Substitutions in an antibody Fv against a bacterial alcohol dehydrogenase 2

The target is alcohol dehydrogenase 2: MAFNNASLGYVHAIAHQYGGYYNLPHGVCNAILLPAVQEFNAKVAAKQLKDCAKFMGVDVSGMSDDEGAAACIAAIRKLSADVNIPKGFTELGAKEEDFDILATNALKDACGATNPIQATHDEIKAILAKVM

The starting Fv, numbered sequentially along each chain, is: VH: QVQLQQPGTDLVKPGASVKLSCKASGYPFTFQFLHWVKQRPGQGLEWIGNILTYNGKTNQNEKFKNKATLTVDKSSSTAYMHLSSLTSEDSAVYYCAIHLKGEHYWGQGTTLTVSS VL: DIVMTQSQKFMSTSVGDRVSVTCKASQNIDNYLAWYQQKPGQSPKALIYSASNRYSGVPDRFTGSGSGTDFTLTISDVQSEDLTEYFCEQSRKLPRTFGGGTKLEIK

Co-folded model of the target and the binder:
């Protein structure tokens, strides 16, 4: 994967569910999930995401932390498109009818403990919807 | 060299809509926030919002959410602001602005007059 | 919204003087403050970013200082072209907000 996947938070927790439930490669699942999960994390981690944008070569001068976080998310999505990561899980066989069980099991995953903000079941399902 | 080109004036009637333009040149129009700012005499400067040129995502001042709609056209390197339901309170100079490589560039502004 | 207050709408000064324009934020904005100059009939010109850093081409006589809530633009050795209007802007939190402006006039 062309982007750093050292995070153990909800990127990994949700990727485990897609990998197990649909038999998908973990790295591809991480890459698809990364921008949507970090968009959720921007509620409390906007400054850190702005710093990541700077590392990725984005000119963040003059940006607020929220603007820098949005630029980071956009830069991640651009990188994923440039290296042909699938746009979402629908083309990989994921179905909306599975959201309840995927979200329930993702919240049980120990990797979620390291995520900078804790999500409700509905918030996880909202992330699942964004990555279809 | 970096330029943000705006029409100098526009005259419109109350109740109408207008689409203000900001044409960028001298740099790649790919990945910057382009800001819109309103200035009325004696009222100072108000930030309307911005748009990320890469994907068209906006941050908008709540005060203007029902007044202004921001878009970009990458093929023409042009940002647009659509103002609706115009009243005399919308008569102002409207600027576009960007930060690029540690510098801050402003357009010359469009003077919008809303008159019966 | 974060309110930016420039308490002095007008200030009188003379060429060669030292003058300070103040700007106060309604809450902590760290150093996310910019200063702009605007001459009549012209667009704003950016002077200072991050509270204290001059943009390229801005004369050394312009100095920004402060952090948190209290900020100052100091003009040493005032020139005749400096007798115009100055605005602060915060970029810490959206929406971005401007101070009401301070006009420097000849004494």
């Amino acid at each position: 994967m062309a982007f750093n996947n050292a995070s153990l938070g909800y990127v990994h927790a949700i990727a485990h569910q897609y990998g197990g439930y649909y038999n998908l490669p973990h790295g591809v699942c991480n890459a698809i999930l990364l921008p949507a999960v970090q968009e959720f994390n921007a509620k409390v981690a906007a400054k850190q995401l702005k710093d990541c944008a700077k590392f990725m070569g984005v000119d963040v001068s003059g940006m607020s932390d929220d603007e820098g976080a949005a630029a980071c998310i956009a830069a991640i999505r651009k990188l994923s498109a440039d290296v042909n990561i699938p746009k979402g899980f629908t083309e990989l066989g994921a179905k909306e009818e599975d959201f309840d069980i995927l979200a329930t099991n993702a919240l049980k995953d120990a990797c979620g403990a390291t995520n900078p903000i804790q999500a409700t079941h509905d918030e996880i399902k909202a992330i699942l919807a964004k990555v279809m | 060299q970096v330029q943000l080109q705006q029409p100098g004036t526009d005259l419109v009637k109350p109740g109408a809509s207008v689409k203000l333009s900001c044409k960028a040149s001298g740099y790649p129009f790919t990945f910057q926030f382009l800001h819109w700012v309103k200035q009325r005499p004696g009222q100072g400067l108000e930030w309307i919002g911005n748009i990320l040129t890469y994907n068209g995502k906006t941050n908008q001042n709540e005060k203007f959410k029902n007044k202004a709609t921001l878009t970009v056209d990458k093929s023409s390197s042009t940002a647009y602001m659509h103002l609706s339901s115009l009243t005399s309170e919308d008569s102002a100079v409207y600027y576009c602005a960007i930060h690029l490589k540690g510098e801050h560039y402003w357009g010359q502004g469009t003077t919008l007059t809303v008159s019966s | 919204d974060i309110v930016m207050t420039q308490s002095q709408k007008f200030m009188s000064t003379s060429v060669g003087d030292r003058v300070s324009v103040t700007c106060k934020a309604s809450q902590n904005i760290d150093n996310y403050l910019a200063w702009y100059q605007q001459k009549p009939g012209q667009s704003p010109k950016a002077l200072i970013y991050s509270a204290s850093n001059r943009y390229s081409g801005v004369p050394d006589r312009f100095t920004g200082s402060g952090s948190g809530t209290d900020f100052t633009l100091t003009i040493s050795d005032v020139q005749s072209e400096d007798l115009t209007e100055y605005f602060c802007e915060q970029s810490r939190k959206l929406p971005r907000t401007f101070g009401g402006g301070t006009k420097l006039e000849i004494k």

All structures and outcomes here come from computational predictions of the binding interface, not from measurements.

The first round makes the substitution VH K57->Y, and predicted affinity rises. The lysine in CDR-H2 has no lasting contact, whereas the tyrosine rests against target A70, probably because a flat ring covers a small nonpolar side chain well. VH F31 also trades its contact with target A71 for one with K78. This design becomes the incumbent, the best so far and the basis for the next round.

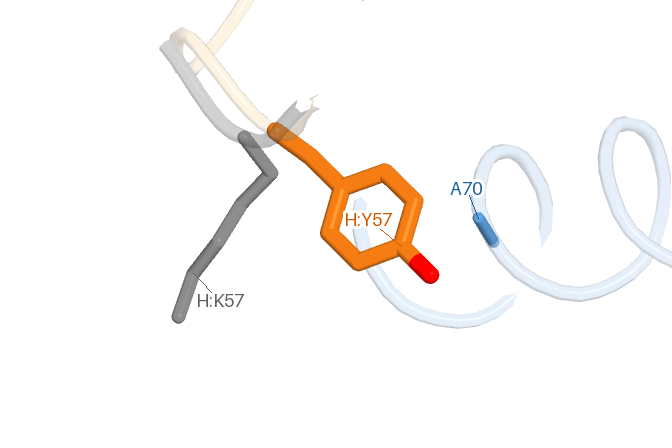
VH K57->Y beside target A70, with the old side chain gray, the new one orange and target residues blue. Here and below, any dashes link polar atoms that lie close in one sampled model; some don't hold up in repeat predictions, and the text doesn't count them.

Next comes VH Q32->R, which leaves predicted affinity about level. The glutamine in CDR-H1 has no steady partner, while the arginine lies against target D59 and forms a salt bridge. The cost of taking both charges partly out of water may cancel the gain. The incumbent stays.

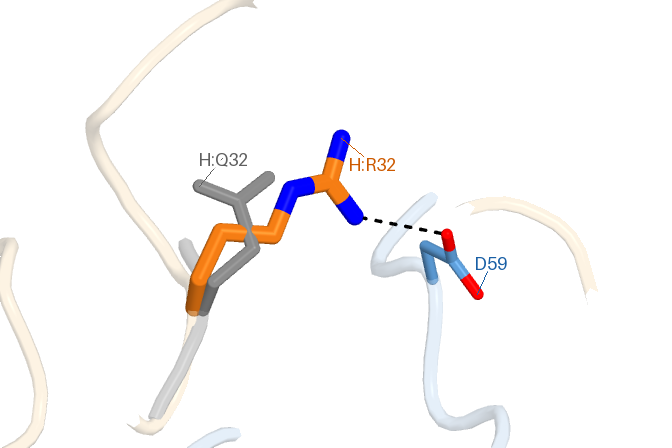
VH Q32->R with target D59.

With VH N50->H, VH Y57->R and VL R92->K together, the modelled interaction gets weaker. VH H50 keeps the asparagine's hydrogen bond to target E67 and adds packing, and VL K92 forms a salt bridge with target D65, which the arginine only grazes in this incumbent. VH R57 gives up target A70 and pairs with E39, but comes close to the positive R77. Lost packing and repulsion could outweigh the new salt bridges, though no substitution is tested separately. All three are dropped.

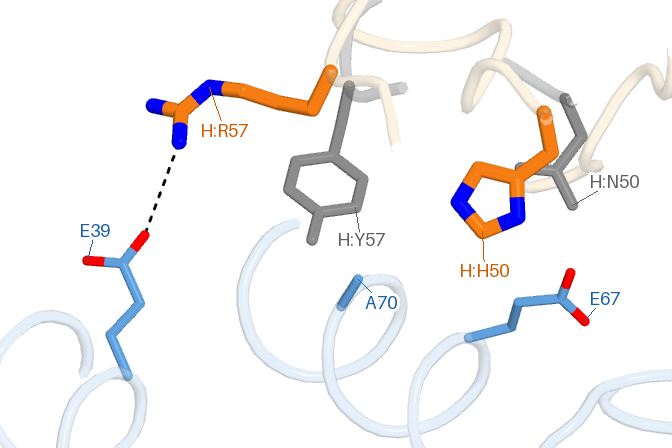
VH Y57->R and VH N50->H with target E39, E67 and A70.

Predicted affinity rises with VH L52->F. The leucine in CDR-H2 only brushes target A70, A71 and A74, while the phenylalanine sits against A71 and A74. These alanines leave a low, nonpolar patch on the helix, which a broad ring seems better able to cover. The design with VH F52 is the new incumbent.

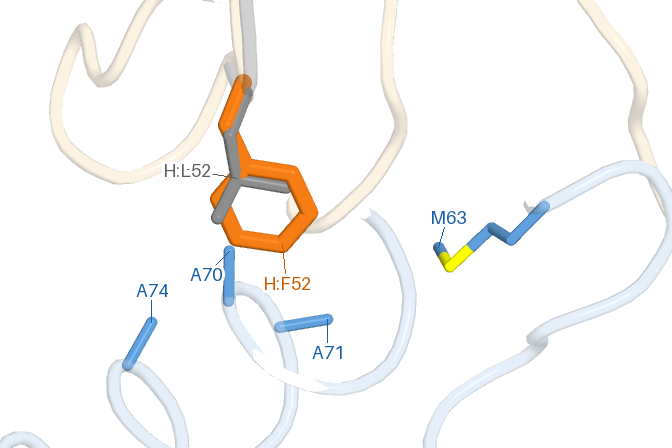
VH L52->F with target M63, A70, A71 and A74.

At the same position, VH F52->I makes the modelled interaction much weaker. The isoleucine reaches target A70 but leaves A71 and A74. Elsewhere, VH G102 loses its backbone hydrogen bond to target S61, while VH Q32 gains a bond to the backbone of target D59 and VL Y32 meets target S64. Since leucine also trails phenylalanine, hydrophobicity alone appears insufficient here. VH F52 stays.

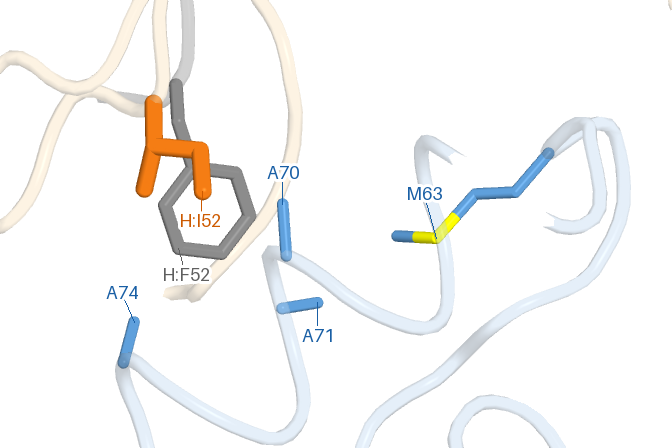
VH F52->I with target M63, A70, A71 and A74.

VL S91->Y, in CDR-L3, brings no real change in predicted affinity. The serine scarcely reaches target S64, whereas the tyrosine lies against G62 and M63. VL Y32 gains contact with target S64, but the bond from VH G102 to target S61 disappears, so gains and losses may balance. The substitution is set aside.

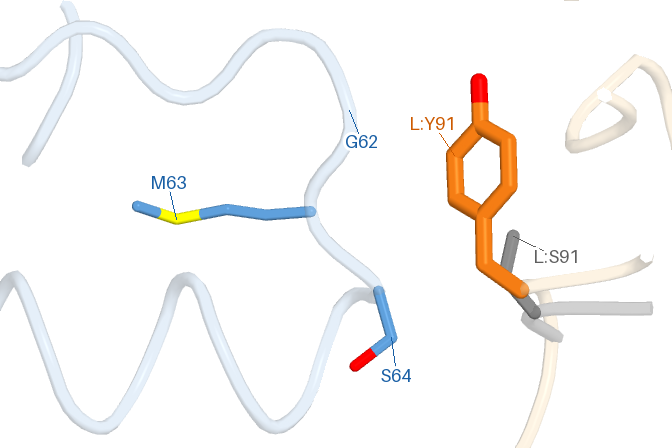
VL S91->Y with target G62, M63 and S64.

After VH H99->G, predicted affinity falls. The histidine in CDR-H3 presses against target S61 and G62, and glycine has no side chain to take its place. It may also loosen the CDR. A new hydrogen bond from VH Q32 to the backbone of target D59 does not make up the difference, and the histidine is retained.

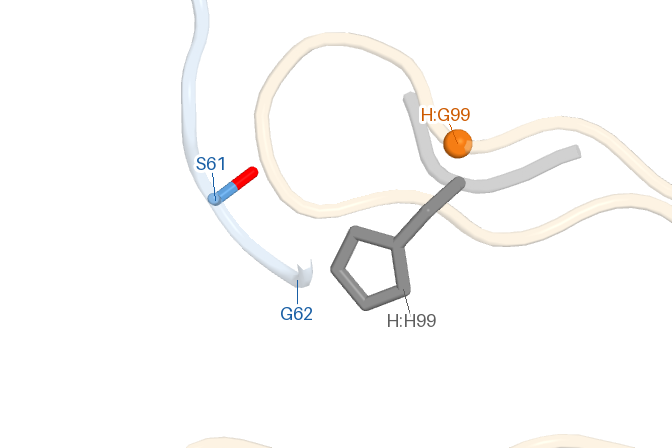
VH H99->G with target S61 and G62.

Combining VH F31->I, VH Y54->M and VH K101->Q lowers predicted affinity sharply. In the incumbent, VH F31 covers target V58, A74, A75 and K78, VH Y54 leans on that same lysine, and the backbone of VH K101 bonds to target D59. The variant cannot be placed reliably on the target, so its contacts are unknown. Removing two rings from one patch is a plausible cause, but the blame cannot be divided. The incumbent is unchanged.

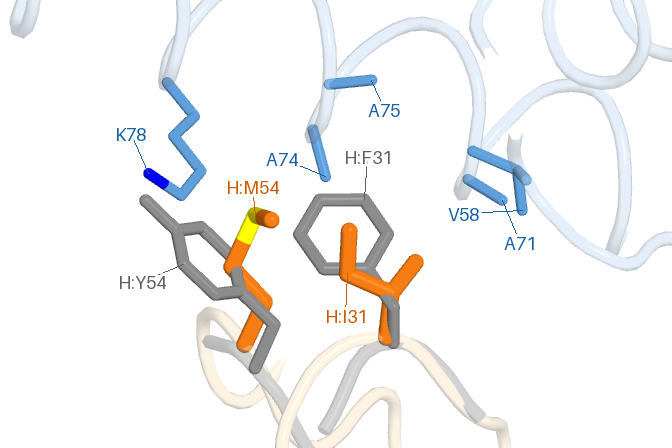
VH F31->I and VH Y54->M with target V58, A71, A74, A75 and K78.

The next round joins VH Q32->R, VH K101->N and VL S91->Y, and the modelled interaction gets stronger. VH R32 again forms a salt bridge with target D59, VH N101 preserves the backbone bond to that aspartate, and VL Y91 only skims target G62, M63 and S64. The arginine and tyrosine each make little difference alone, and the asparagine is never tested alone, so the credit belongs to the combination. Perhaps removing the lysine eases crowding of positive charge near the aspartate, but the contacts do not settle this. All three enter the incumbent.

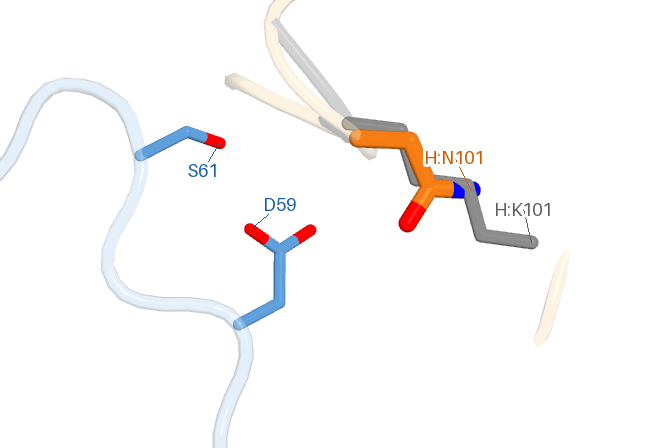
VH K101->N with target D59 and S61.

With VH G102->F, VL Y32->N and VL L94->S, predicted affinity holds roughly steady. VH F102 keeps the backbone bond to target S61 and adds packing there, and VH N101 gains a backbone bond to the same serine. However, the shorter VL N32 loses the tyrosine's hydrogen bond and packing with target D65, VL S94 loses the leucine's contact with target E67, and the salt bridge from VL R92 to target D65 breaks. The VH gains may offset the VL losses. None is carried forward.

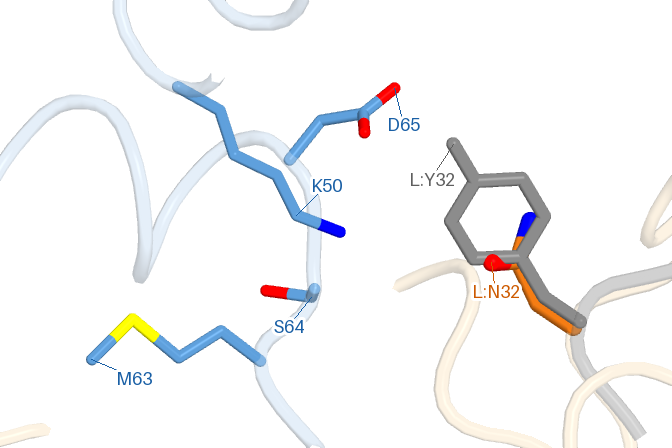
VL Y32->N with target K50, M63, S64 and D65.

VL R96->G weakens the modelled interaction greatly. This CDR-L3 arginine forms both a salt bridge with target E67 and a hydrogen bond to the backbone of target G62, and glycine makes neither. Its long, charged side chain probably matters because it holds the target's loop and helix at once. The arginine stays.

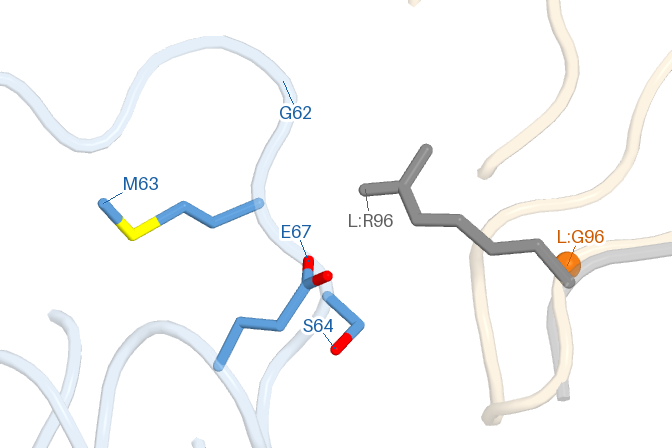
VL R96->G with target G62, M63, S64 and E67.

The set VH F52->L, VL Y32->F and VL Y91->H produces a large fall in predicted affinity. VH L52 again barely reaches the target's alanines, undoing an earlier gain. VL F32 lacks the hydroxyl that bonds to target D65 and makes only glancing contact, while VL H91 touches as lightly as the tyrosine. The leucine probably accounts for part of the fall, and the missing hydroxyl may add to it. The set is discarded.

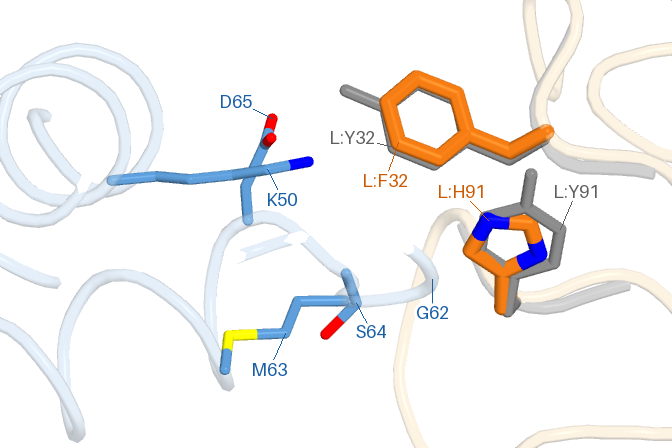
VL Y32->F and VL Y91->H with target K50, G62, M63, S64 and D65.

When VH N50->I, VH L100->M and VL Y32->W are made together, the modelled interaction becomes far weaker. No trustworthy arrangement of the complex emerges. In the incumbent, VH N50 hydrogen bonds to target E67, VL Y32 does so to target D65, and VH L100 hardly meets target D59 and S61. Isoleucine cannot supply such a bond and tryptophan is bulkier than tyrosine, but the individual effects are unknown. The incumbent stands.

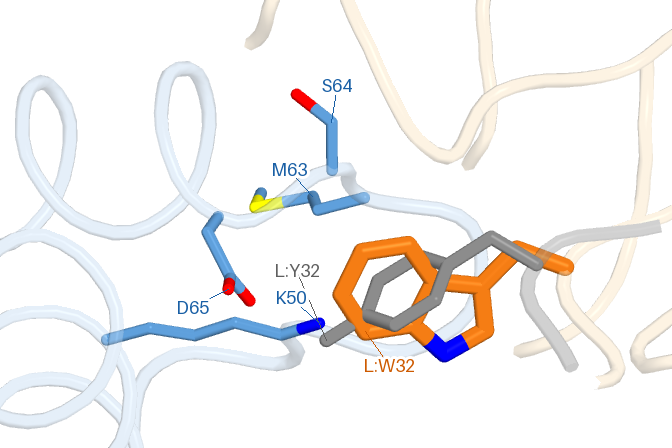
VL Y32->W with target K50, M63, S64 and D65.

Predicted affinity is essentially unchanged by VH F31->W. The tryptophan covers target V58, A74, A75 and K78 just as the phenylalanine does, so the site seems to accept a larger ring without rewarding it. The phenylalanine is kept.

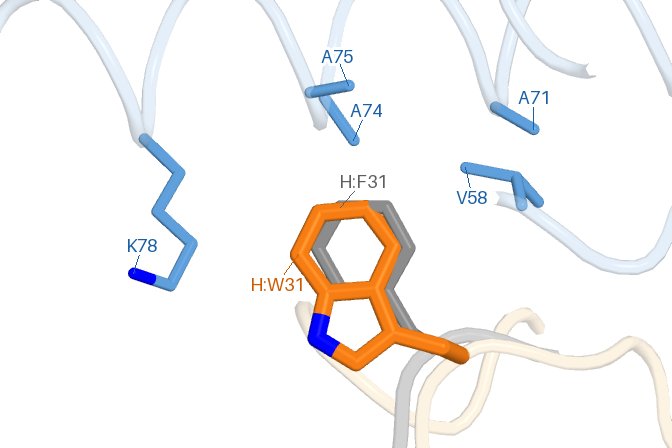
VH F31->W with target V58, A71, A74, A75 and K78.

With VH F31->Y, predicted affinity falls steeply. The tyrosine retains target A75 and K78 but loses V58 and A74. Because tryptophan fits, size alone is an unlikely cause. More probably, the hydroxyl at the ring's tip suits this nonpolar patch poorly and displaces the ring. VH F31 remains.

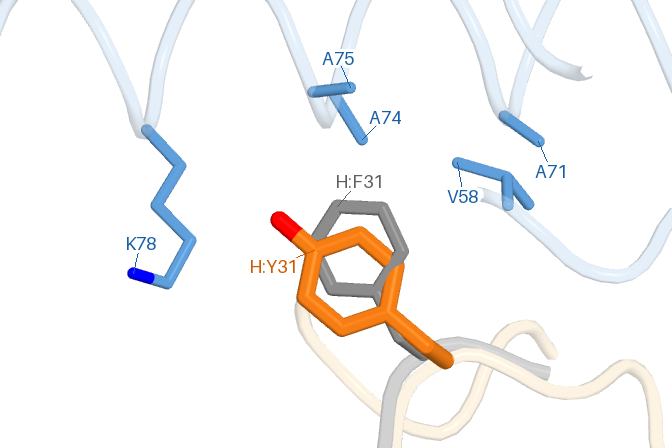
VH F31->Y with target V58, A71, A74, A75 and K78.

The best design overall carries VH Q32->R, VH L52->F, VH K57->Y, VH K101->N and VL S91->Y. Its predicted affinity is far above that of the start, and its interface is modelled with confidence.

Its sequence is: VH: QVQLQQPGTDLVKPGASVKLSCKASGYPFTFRFLHWVKQRPGQGLEWIGNIFTYNGYTNQNEKFKNKATLTVDKSSSTAYMHLSSLTSEDSAVYYCAIHLNGEHYWGQGTTLTVSS VL: DIVMTQSQKFMSTSVGDRVSVTCKASQNIDNYLAWYQQKPGQSPKALIYSASNRYSGVPDRFTGSGSGTDFTLTISDVQSEDLTEYFCEQYRKLPRTFGGGTKLEIK

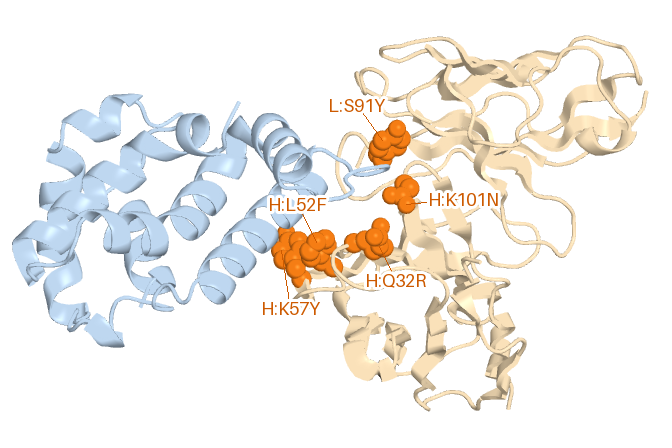
The final complex, with the target pale blue, the Fv pale orange and side chains that differ from the start as orange spheres.

Against this target, the predictions favor aromatic rings over the alanine-rich helix face: phenylalanine or tryptophan at VH 31, phenylalanine at VH 52 and tyrosine at VH 57, with VH Y54 beside target K78. They favor polar partners for the acidic residues, above all VL R96 at target E67. VH N50 also serves that glutamate, and VL Y32 and VL R92 meet target D65, though their separate worth is untested. Along the target's loop from D59 to G62, they favor VH H99, accompanied by backbone bonds from CDR-H3, while VH R32, VH N101 and VL Y91 show a benefit as a group.

The predictions argue against tyrosine at VH 31, leucine or isoleucine at VH 52, and glycine at VH 99 or VL 96. They also suggest that an added salt bridge is not enough by itself, particularly if it costs packing or brings a positive charge near target R77.